# Antibody Fv variants against isomaltosyltransferase

The target was isomaltosyltransferase (CtsY) from Sporosarcina globispora.

Target sequence, possibly a single domain: VEYEAEFGVQSGVSTNTNHAGYTGTGFVDGFETLGDNVAFDVSVKAAGTYTMKVRYSSGAGNGSRAIYVNNTKVTDLALPQTTSWDTWGTATFSVSLSTGLNTVKVSYDGTSSLGINFDNIAIV

Starting Fv, with heavy chain (HC) and light chain (LC) each numbered sequentially: VH: QVQLQESGPGLVKPSETLSLTCTVSGFSITSYEVHWVRQAPGKGLEWLGVIWTSGMTDYNTPFTSRLTISVDTSKNQFSLKLSSVTAADTAVYYCARQMLGFSYGPFDYWGQGTLVTVSS VL: EIVLTQSPDFQSVTPKEKVTITCRASQSIGSELHWYQQKPDQSPKLLIKRASQSISGIPSRFSGSGSGTDFTLTINSLEAEDAATYYCHQSNRRPLTFGQGTKLEIK

The two are predicted to dock like this:
Amino acid sequence: VEYEAEFGVQSGVSTNTNHAGYTGTGFVDGFETLGDNVAFDVSVKAAGTYTMKVRYSSGAGNGSRAIYVNNTKVTDLALPQTTSWDTWGTATFSVSLSTGLNTVKVSYDGTSSLGINFDNIAIV
Amino acid sequence: QVQLQESGPGLVKPSETLSLTCTVSGFSITSYEVHWVRQAPGKGLEWLGVIWTSGMTDYNTPFTSRLTISVDTSKNQFSLKLSSVTAADTAVYYCARQMLGFSYGPFDYWGQGTLVTVSS
Amino acid sequence: EIVLTQSPDFQSVTPKEKVTITCRASQSIGSELHWYQQKPDQSPKLLIKRASQSISGIPSRFSGSGSGTDFTLTINSLEAEDAATYYCHQSNRRPLTFGQGTKLEIK
């Protein structure tokens, strides 16, 4: 199941379309200020460890974003530089999810770096 | 406070290489992109290129064979070299910082500019 | 390459008037259009980002609007210090390009 960034709950960020190859209707950029984020309601039928995948572009260099699940930070996800701003990469992480609804956030916090274009997040 | 300042020779002979530096302060040179923009006397603004924090560069098409943009993080300096100059390269040269959070974006801080004249 | 065409090239204006400057893009650029003010012998100064978003420290009399190909910078009550050349700038795709400029002078 893919969750498009532009349809997540956006805080301090915005949807853009100025690079082709995004899924859905756009991607999210504008992670400018600490606390800027996109949040998703991710539902699973059983508690357990899941692999999730972020599709992104990081043309300036190796970036990073913090991942929160149910308001608890679970990792600083590395987002290795993509070949250009016109190419998209994927980064994966493991996360424990509770049965039912989980709030997953991709956030710019004090350990995050660089601008990135965020396309979608998915359970692998 | 954020500052950018261009420096270099004001006069360059035709066919030689124009070489400028942009010294920055008040922000992390590894977190922001700096672009070079020029303005011929009495004319508009022309984007030359950018160096990304990774060290990769993007140049405006007419300049791809003549332009080199680089960075020296130990000196907080960006550099521009433009080879094989002609009178058409006479301009005020600016360095400008791109706002954080964008792939390409607006330039929130600019240097004061330095005039380079290409003349025999 | 995206060509940005400003109108007018030059305008003589009276203080307190509402002034509009337009910028037309040769292809759609979404909202990736920015406005700068440049006074004589000075570097450009960012006024408006992404068509209509404000910049801290810029007087509220400056506003922007538009999307796609047609954009407008508005100065709602012109002040004498606003005499300058104004440029639009697109960051939708490389090469980044600027409009040819609009020069405002005070009558």

All structures and binding outcomes here were computed, and none was measured in an experiment.

## Candidate 1: HC M56Q + LC E32D

HC M56 grazed target Q81 and T83, while LC E32 hydrogen-bonded to target N16. The mutations were predicted to improve binding over the start, and this candidate became the parent.

HC Q56 hydrogen-bonded to target Q81, suggesting that an amide suited this polar neighbour. LC D32 kept the bond to target N16, although LC R50 lost its salt bridge to target D29. Neither mutation was tested alone.

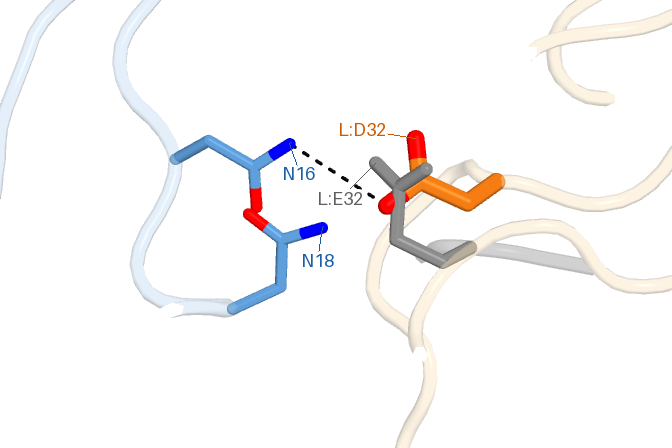
LC E32D near target N16 and N18, with the old side chain gray, the new one orange and target residues blue. Throughout, dashed lines are the polar contacts of just the one model drawn; the text follows the consensus of the predictions, so the two can differ.

## Candidate 2: HC E33F + LC N92M

HC E33 lightly touched target A60, and LC N92 made a backbone hydrogen bond to target N18. Computed binding went down sharply, so the parent stayed.

No reliable pose emerged, leaving no contacts to explain which hydrophobic replacement mattered.

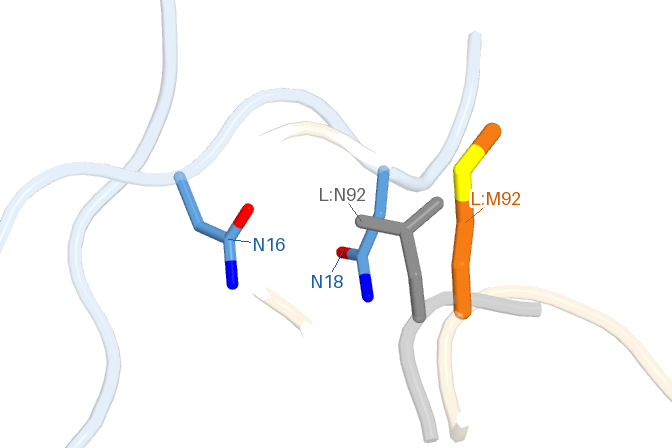
LC N92M beside target N16 and N18.

## Candidate 3: HC Q56M + HC L100E

HC Q56 hydrogen-bonded to target Q81, and HC L100 brushed target E32 and Y108. The candidate scored far below the parent and was dropped.

Its placement was uncertain. Since the starting design had accommodated HC M56, the likelier cause was HC L100E, which may have put a negative charge near the acidic target E32.

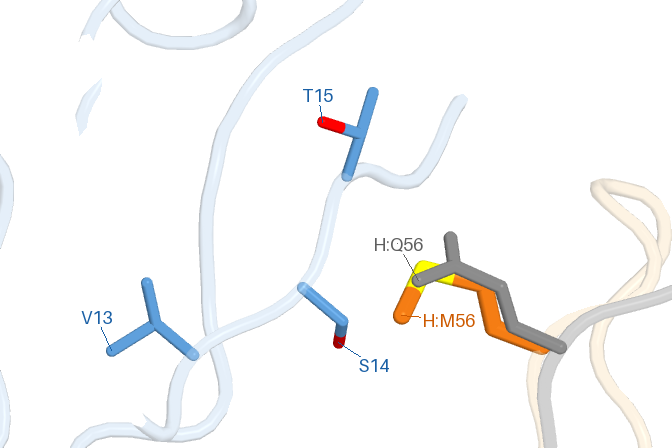
HC Q56M with target V13, S14 and T15, the old binder overlaid on the new pose.

## Candidate 4: HC T53Y

HC T53 hydrogen-bonded to the backbone of target A60 through both its backbone and its side chain. Tyrosine was predicted to impair binding severely and was not kept.

HC Y53 only skimmed target A60 and Q81. HC W52 lost its packing on target A60, and HC S54 its bonds to target A60 and Q81. New contacts from HC E33 to target W85 and from HC Q56 to target S84 did not compensate. The large ring probably displaced a closely fitted CDR-H2 loop.

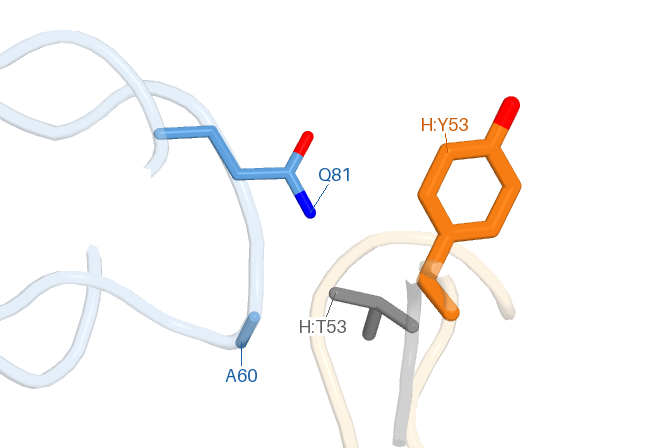
HC T53Y with target A60 and Q81, the old binder overlaid on the new pose.

## Candidate 5: HC E33D + HC F102Y

HC E33 had marginal contact with target A60, while HC F102 rested against target D29, G30 and E32. Computed binding went up slightly, making this the new parent.

HC Y102 preserved the packing and added a hydrogen bond to target E32, while HC D33 remained peripheral. The added hydroxyl plausibly explained the small gain, though it was not isolated.

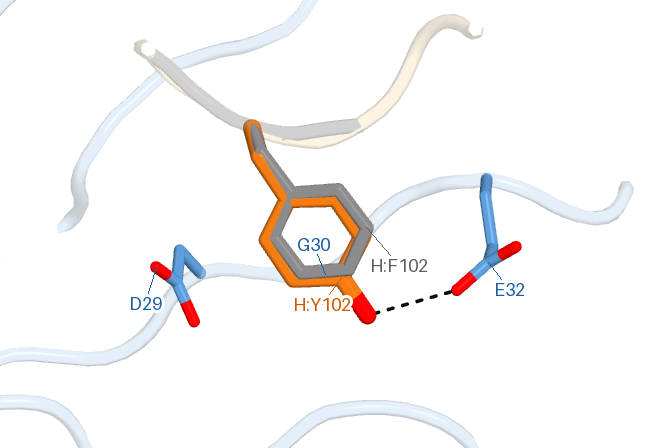
HC F102Y with target D29, G30 and E32.

## Candidate 6: HC D33W + HC M99Y

HC D33 grazed target A60, and HC M99 had no persistent target contact. This candidate was expected to be a weaker binder, and the parent was retained.

HC W33 packed against target A60 and HC Y99 hydrogen-bonded to target E32, with further packing gained at target S84 and L114. However, HC S54 and Q56 lost their bonds to target Q81, and LC K49 lost its salt bridge to target E32. These polar losses apparently outweighed the gains.

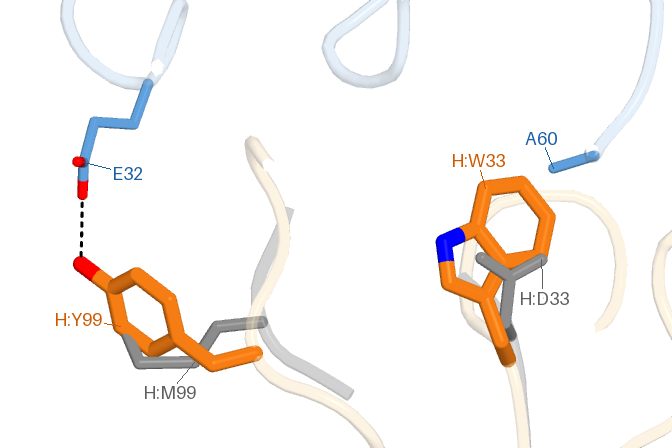
HC D33W + HC M99Y with target E32 and A60.

## Candidate 7: HC M99D + LC K49S

HC M99 lacked a steady partner, whereas the framework residue LC K49 formed a salt bridge with target E32. The pair was expected to hurt binding greatly and was discarded.

The complex could not be modelled confidently. Removing a positive charge while adding a negative one probably disfavoured the approach to target E32.

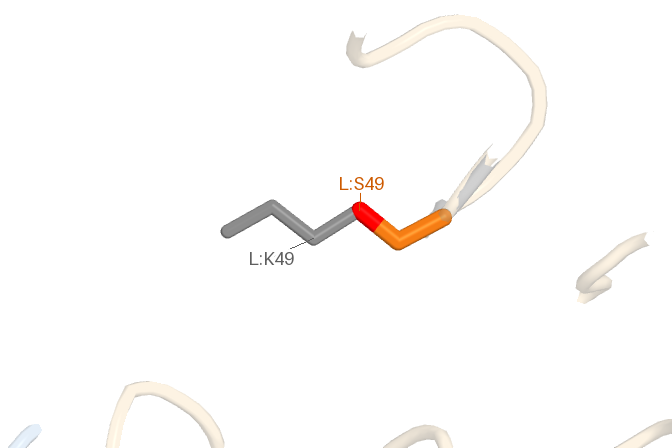
LC K49S, the old binder overlaid on the new pose, with no target residue near enough to draw.

## Candidate 8: HC S31V + LC D32T

HC S31 brushed target L114, and in this parent's model LC D32 only lightly touched target N16 and N18. The candidate scored below the parent and was set aside.

Both new side chains made only marginal contact. Elsewhere, contacts appeared at target T15, H19 and L114, but HC Q56 lost its bond to target Q81 and HC Y102 its packing on target D29. The cost may therefore have been indirect.

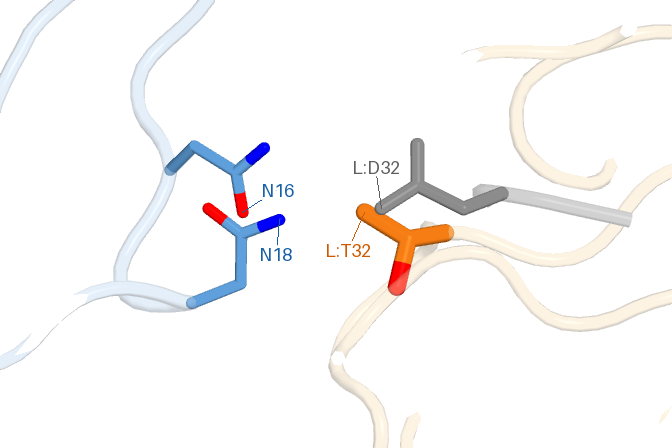
LC D32T near target N16 and N18.

## Candidate 9: HC M99W + LC N92Y

HC M99 made no lasting contact, and LC N92 had its backbone hydrogen bond to target N18. Together the mutations were predicted to improve binding, and both passed into the new parent.

HC W99 hydrogen-bonded to target E32, this time with the LC K49 salt bridge intact. LC Y92 kept the backbone bond and also packed against target N18, while HC L100 settled against target L114. The benefit probably came from adding contacts without sacrificing others, but each mutation's share was unresolved.

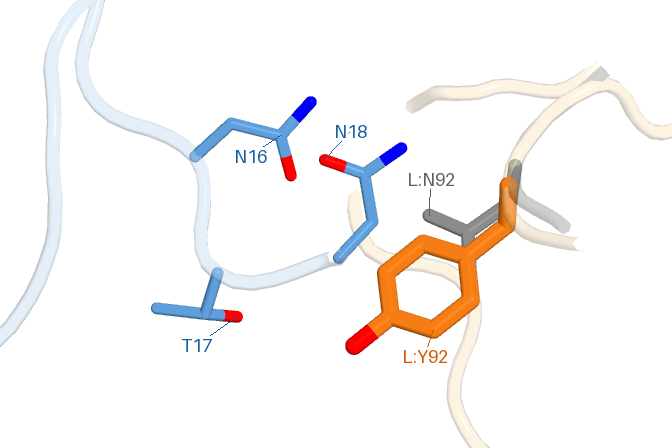
LC N92Y with target N16, T17 and N18.

## Candidate 10: LC K49Q + LC Y92N

LC K49 was salt-bridged to target E32, and LC Y92 engaged target N18 through packing and a backbone bond. Computed binding went down steeply, leaving the parent in place.

There was no dependable pose. Neutral glutamine cannot form a salt bridge, which suggested, as in candidate 7, that the lysine's charge mattered. Losing the tyrosine may also have contributed.

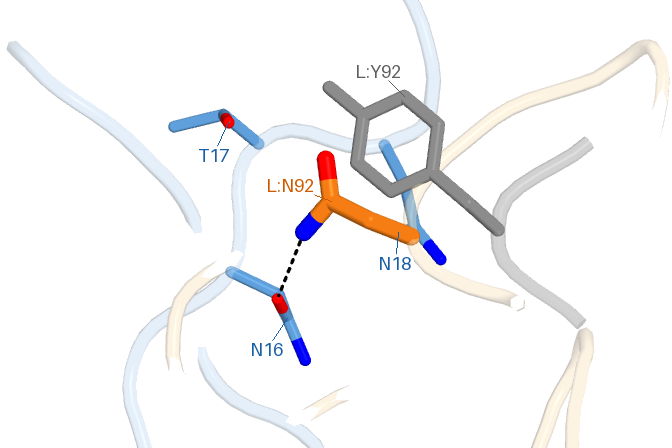
LC Y92N with target N16, T17 and N18.

## Candidate 11: LC R50Q + LC Y92N

LC R50 only skimmed target S14 and N16, while LC Y92 lay against target N18. The result was expected to be a much weaker binder and was not carried forward.

Its pose was unresolved, and the arginine's sparse contacts did not explain so large a drop. Its charge may have complemented target D29, but its effect could not be separated from that of LC Y92N.

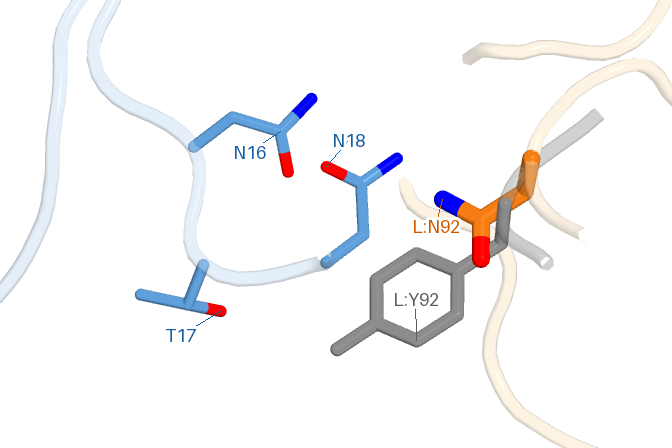
LC Y92N beside target N16, T17 and N18.

## Candidate 12: HC S103G

HC S103 hydrogen-bonded to target H19 and packed against target H19 and W85. With glycine there, the design scored far below the parent, which was kept.

HC G103 retained only a glancing contact with target W85. This single mutation showed how much a small side chain could matter, probably through its hydroxyl and close fit. Glycine may also have loosened CDR-H3.

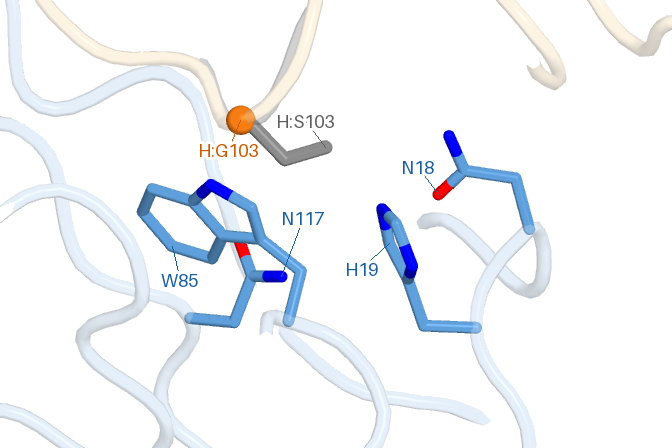
HC S103G among target N18, H19, W85 and N117.

## Candidate 13: HC S103G + LC Y92N

HC S103 engaged target H19 and W85, and LC Y92 engaged target N18. Replacing both was predicted to impair binding heavily, so neither mutation was adopted.

No trustworthy pose was obtained. HC S103G had been very costly alone, and removing the tyrosine's packing may have unsettled the complex further.

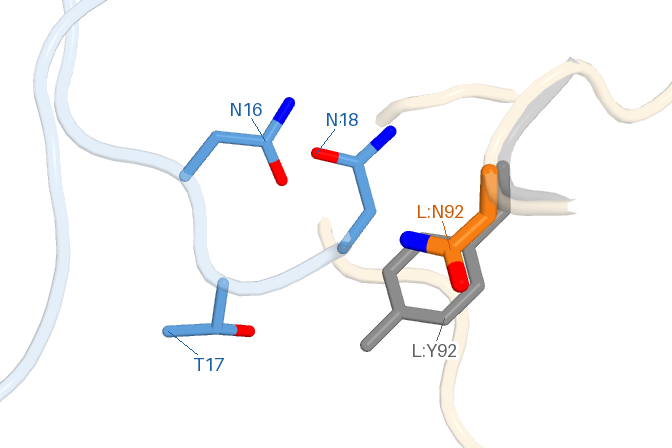
LC Y92N near target N16, T17 and N18.

## Candidate 14: HC T30M + LC Y92E

HC T30 grazed target L114, while LC Y92 packed against target N18 and made a backbone bond to it. These mutations were expected to hurt binding, and the parent stood.

HC M30 stayed peripheral, and LC E92 kept both kinds of contact with target N18. However, HC L100 lost its packing on target L114, and LC D32 its hydrogen bond to target N16. Repulsion between LC E92 and LC D32 was one possible cause.

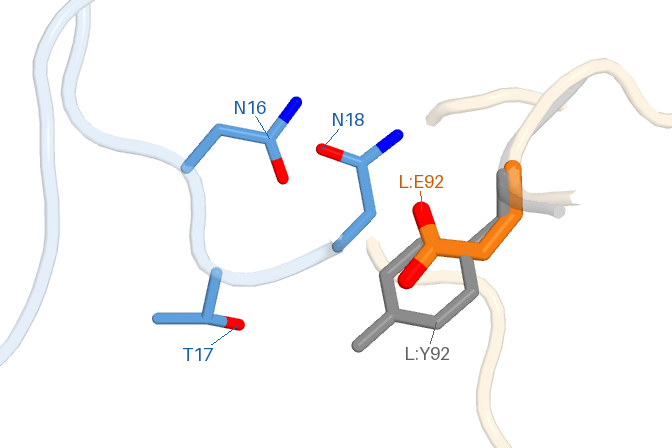
LC Y92E with target N16, T17 and N18.

## HC E33D + M56Q + M99W + F102Y with LC E32D + N92Y

Candidate 9 was the best overall. It scored far above the start, and its interface was predicted with confidence.

Final sequence: VH: QVQLQESGPGLVKPSETLSLTCTVSGFSITSYDVHWVRQAPGKGLEWLGVIWTSGQTDYNTPFTSRLTISVDTSKNQFSLKLSSVTAADTAVYYCARQWLGYSYGPFDYWGQGTLVTVSS VL: EIVLTQSPDFQSVTPKEKVTITCRASQSIGSDLHWYQQKPDQSPKLLIKRASQSISGIPSRFSGSGSGTDFTLTINSLEAEDAATYYCHQSYRRPLTFGQGTKLEIK

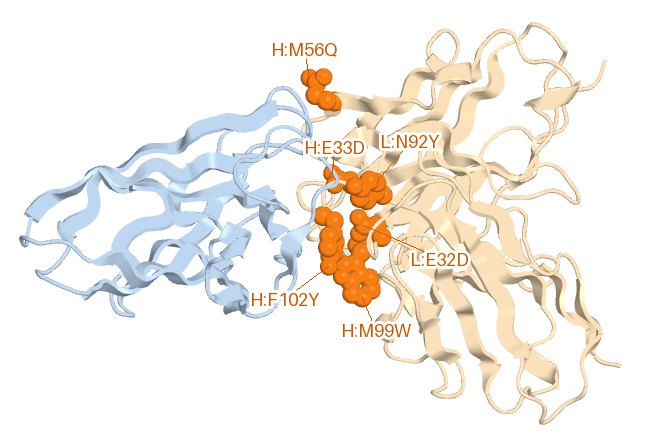
The whole final complex, with the target pale blue, the binder pale orange and side chains differing from the start as orange spheres.

## What the target wanted from a binder

The predictions favoured a close-fitting CDR-H2. An aromatic HC W52 lay against target A60 and W85, and the small, polar HC T53 and S54 bonded to the backbone of target A60, with the serine also reaching target Q81. In CDR-H3, HC G101 paired with the backbone of target G30, the hydrophobic HC L100 met target L114, and HC S103 supplied a small hydroxyl side chain at target H19 and W85.

Around target E32, the models preferred a positive charge at LC K49 and aromatic hydrogen-bond donors at HC W99 and Y102. Along target N16 and N18, they favoured a short acceptor at LC D32 and a ring at LC Y92. These preferences, and the case for keeping LC R50, all rested on paired mutations.

The clearest things to avoid were a bulky ring at HC 53 and glycine at HC 103, each tested alone. Less directly, the predictions argued against neutralising LC K49 or R50, placing acids at HC 99 or 100, putting large aromatics at HC 33, and trading established polar bonds for extra packing.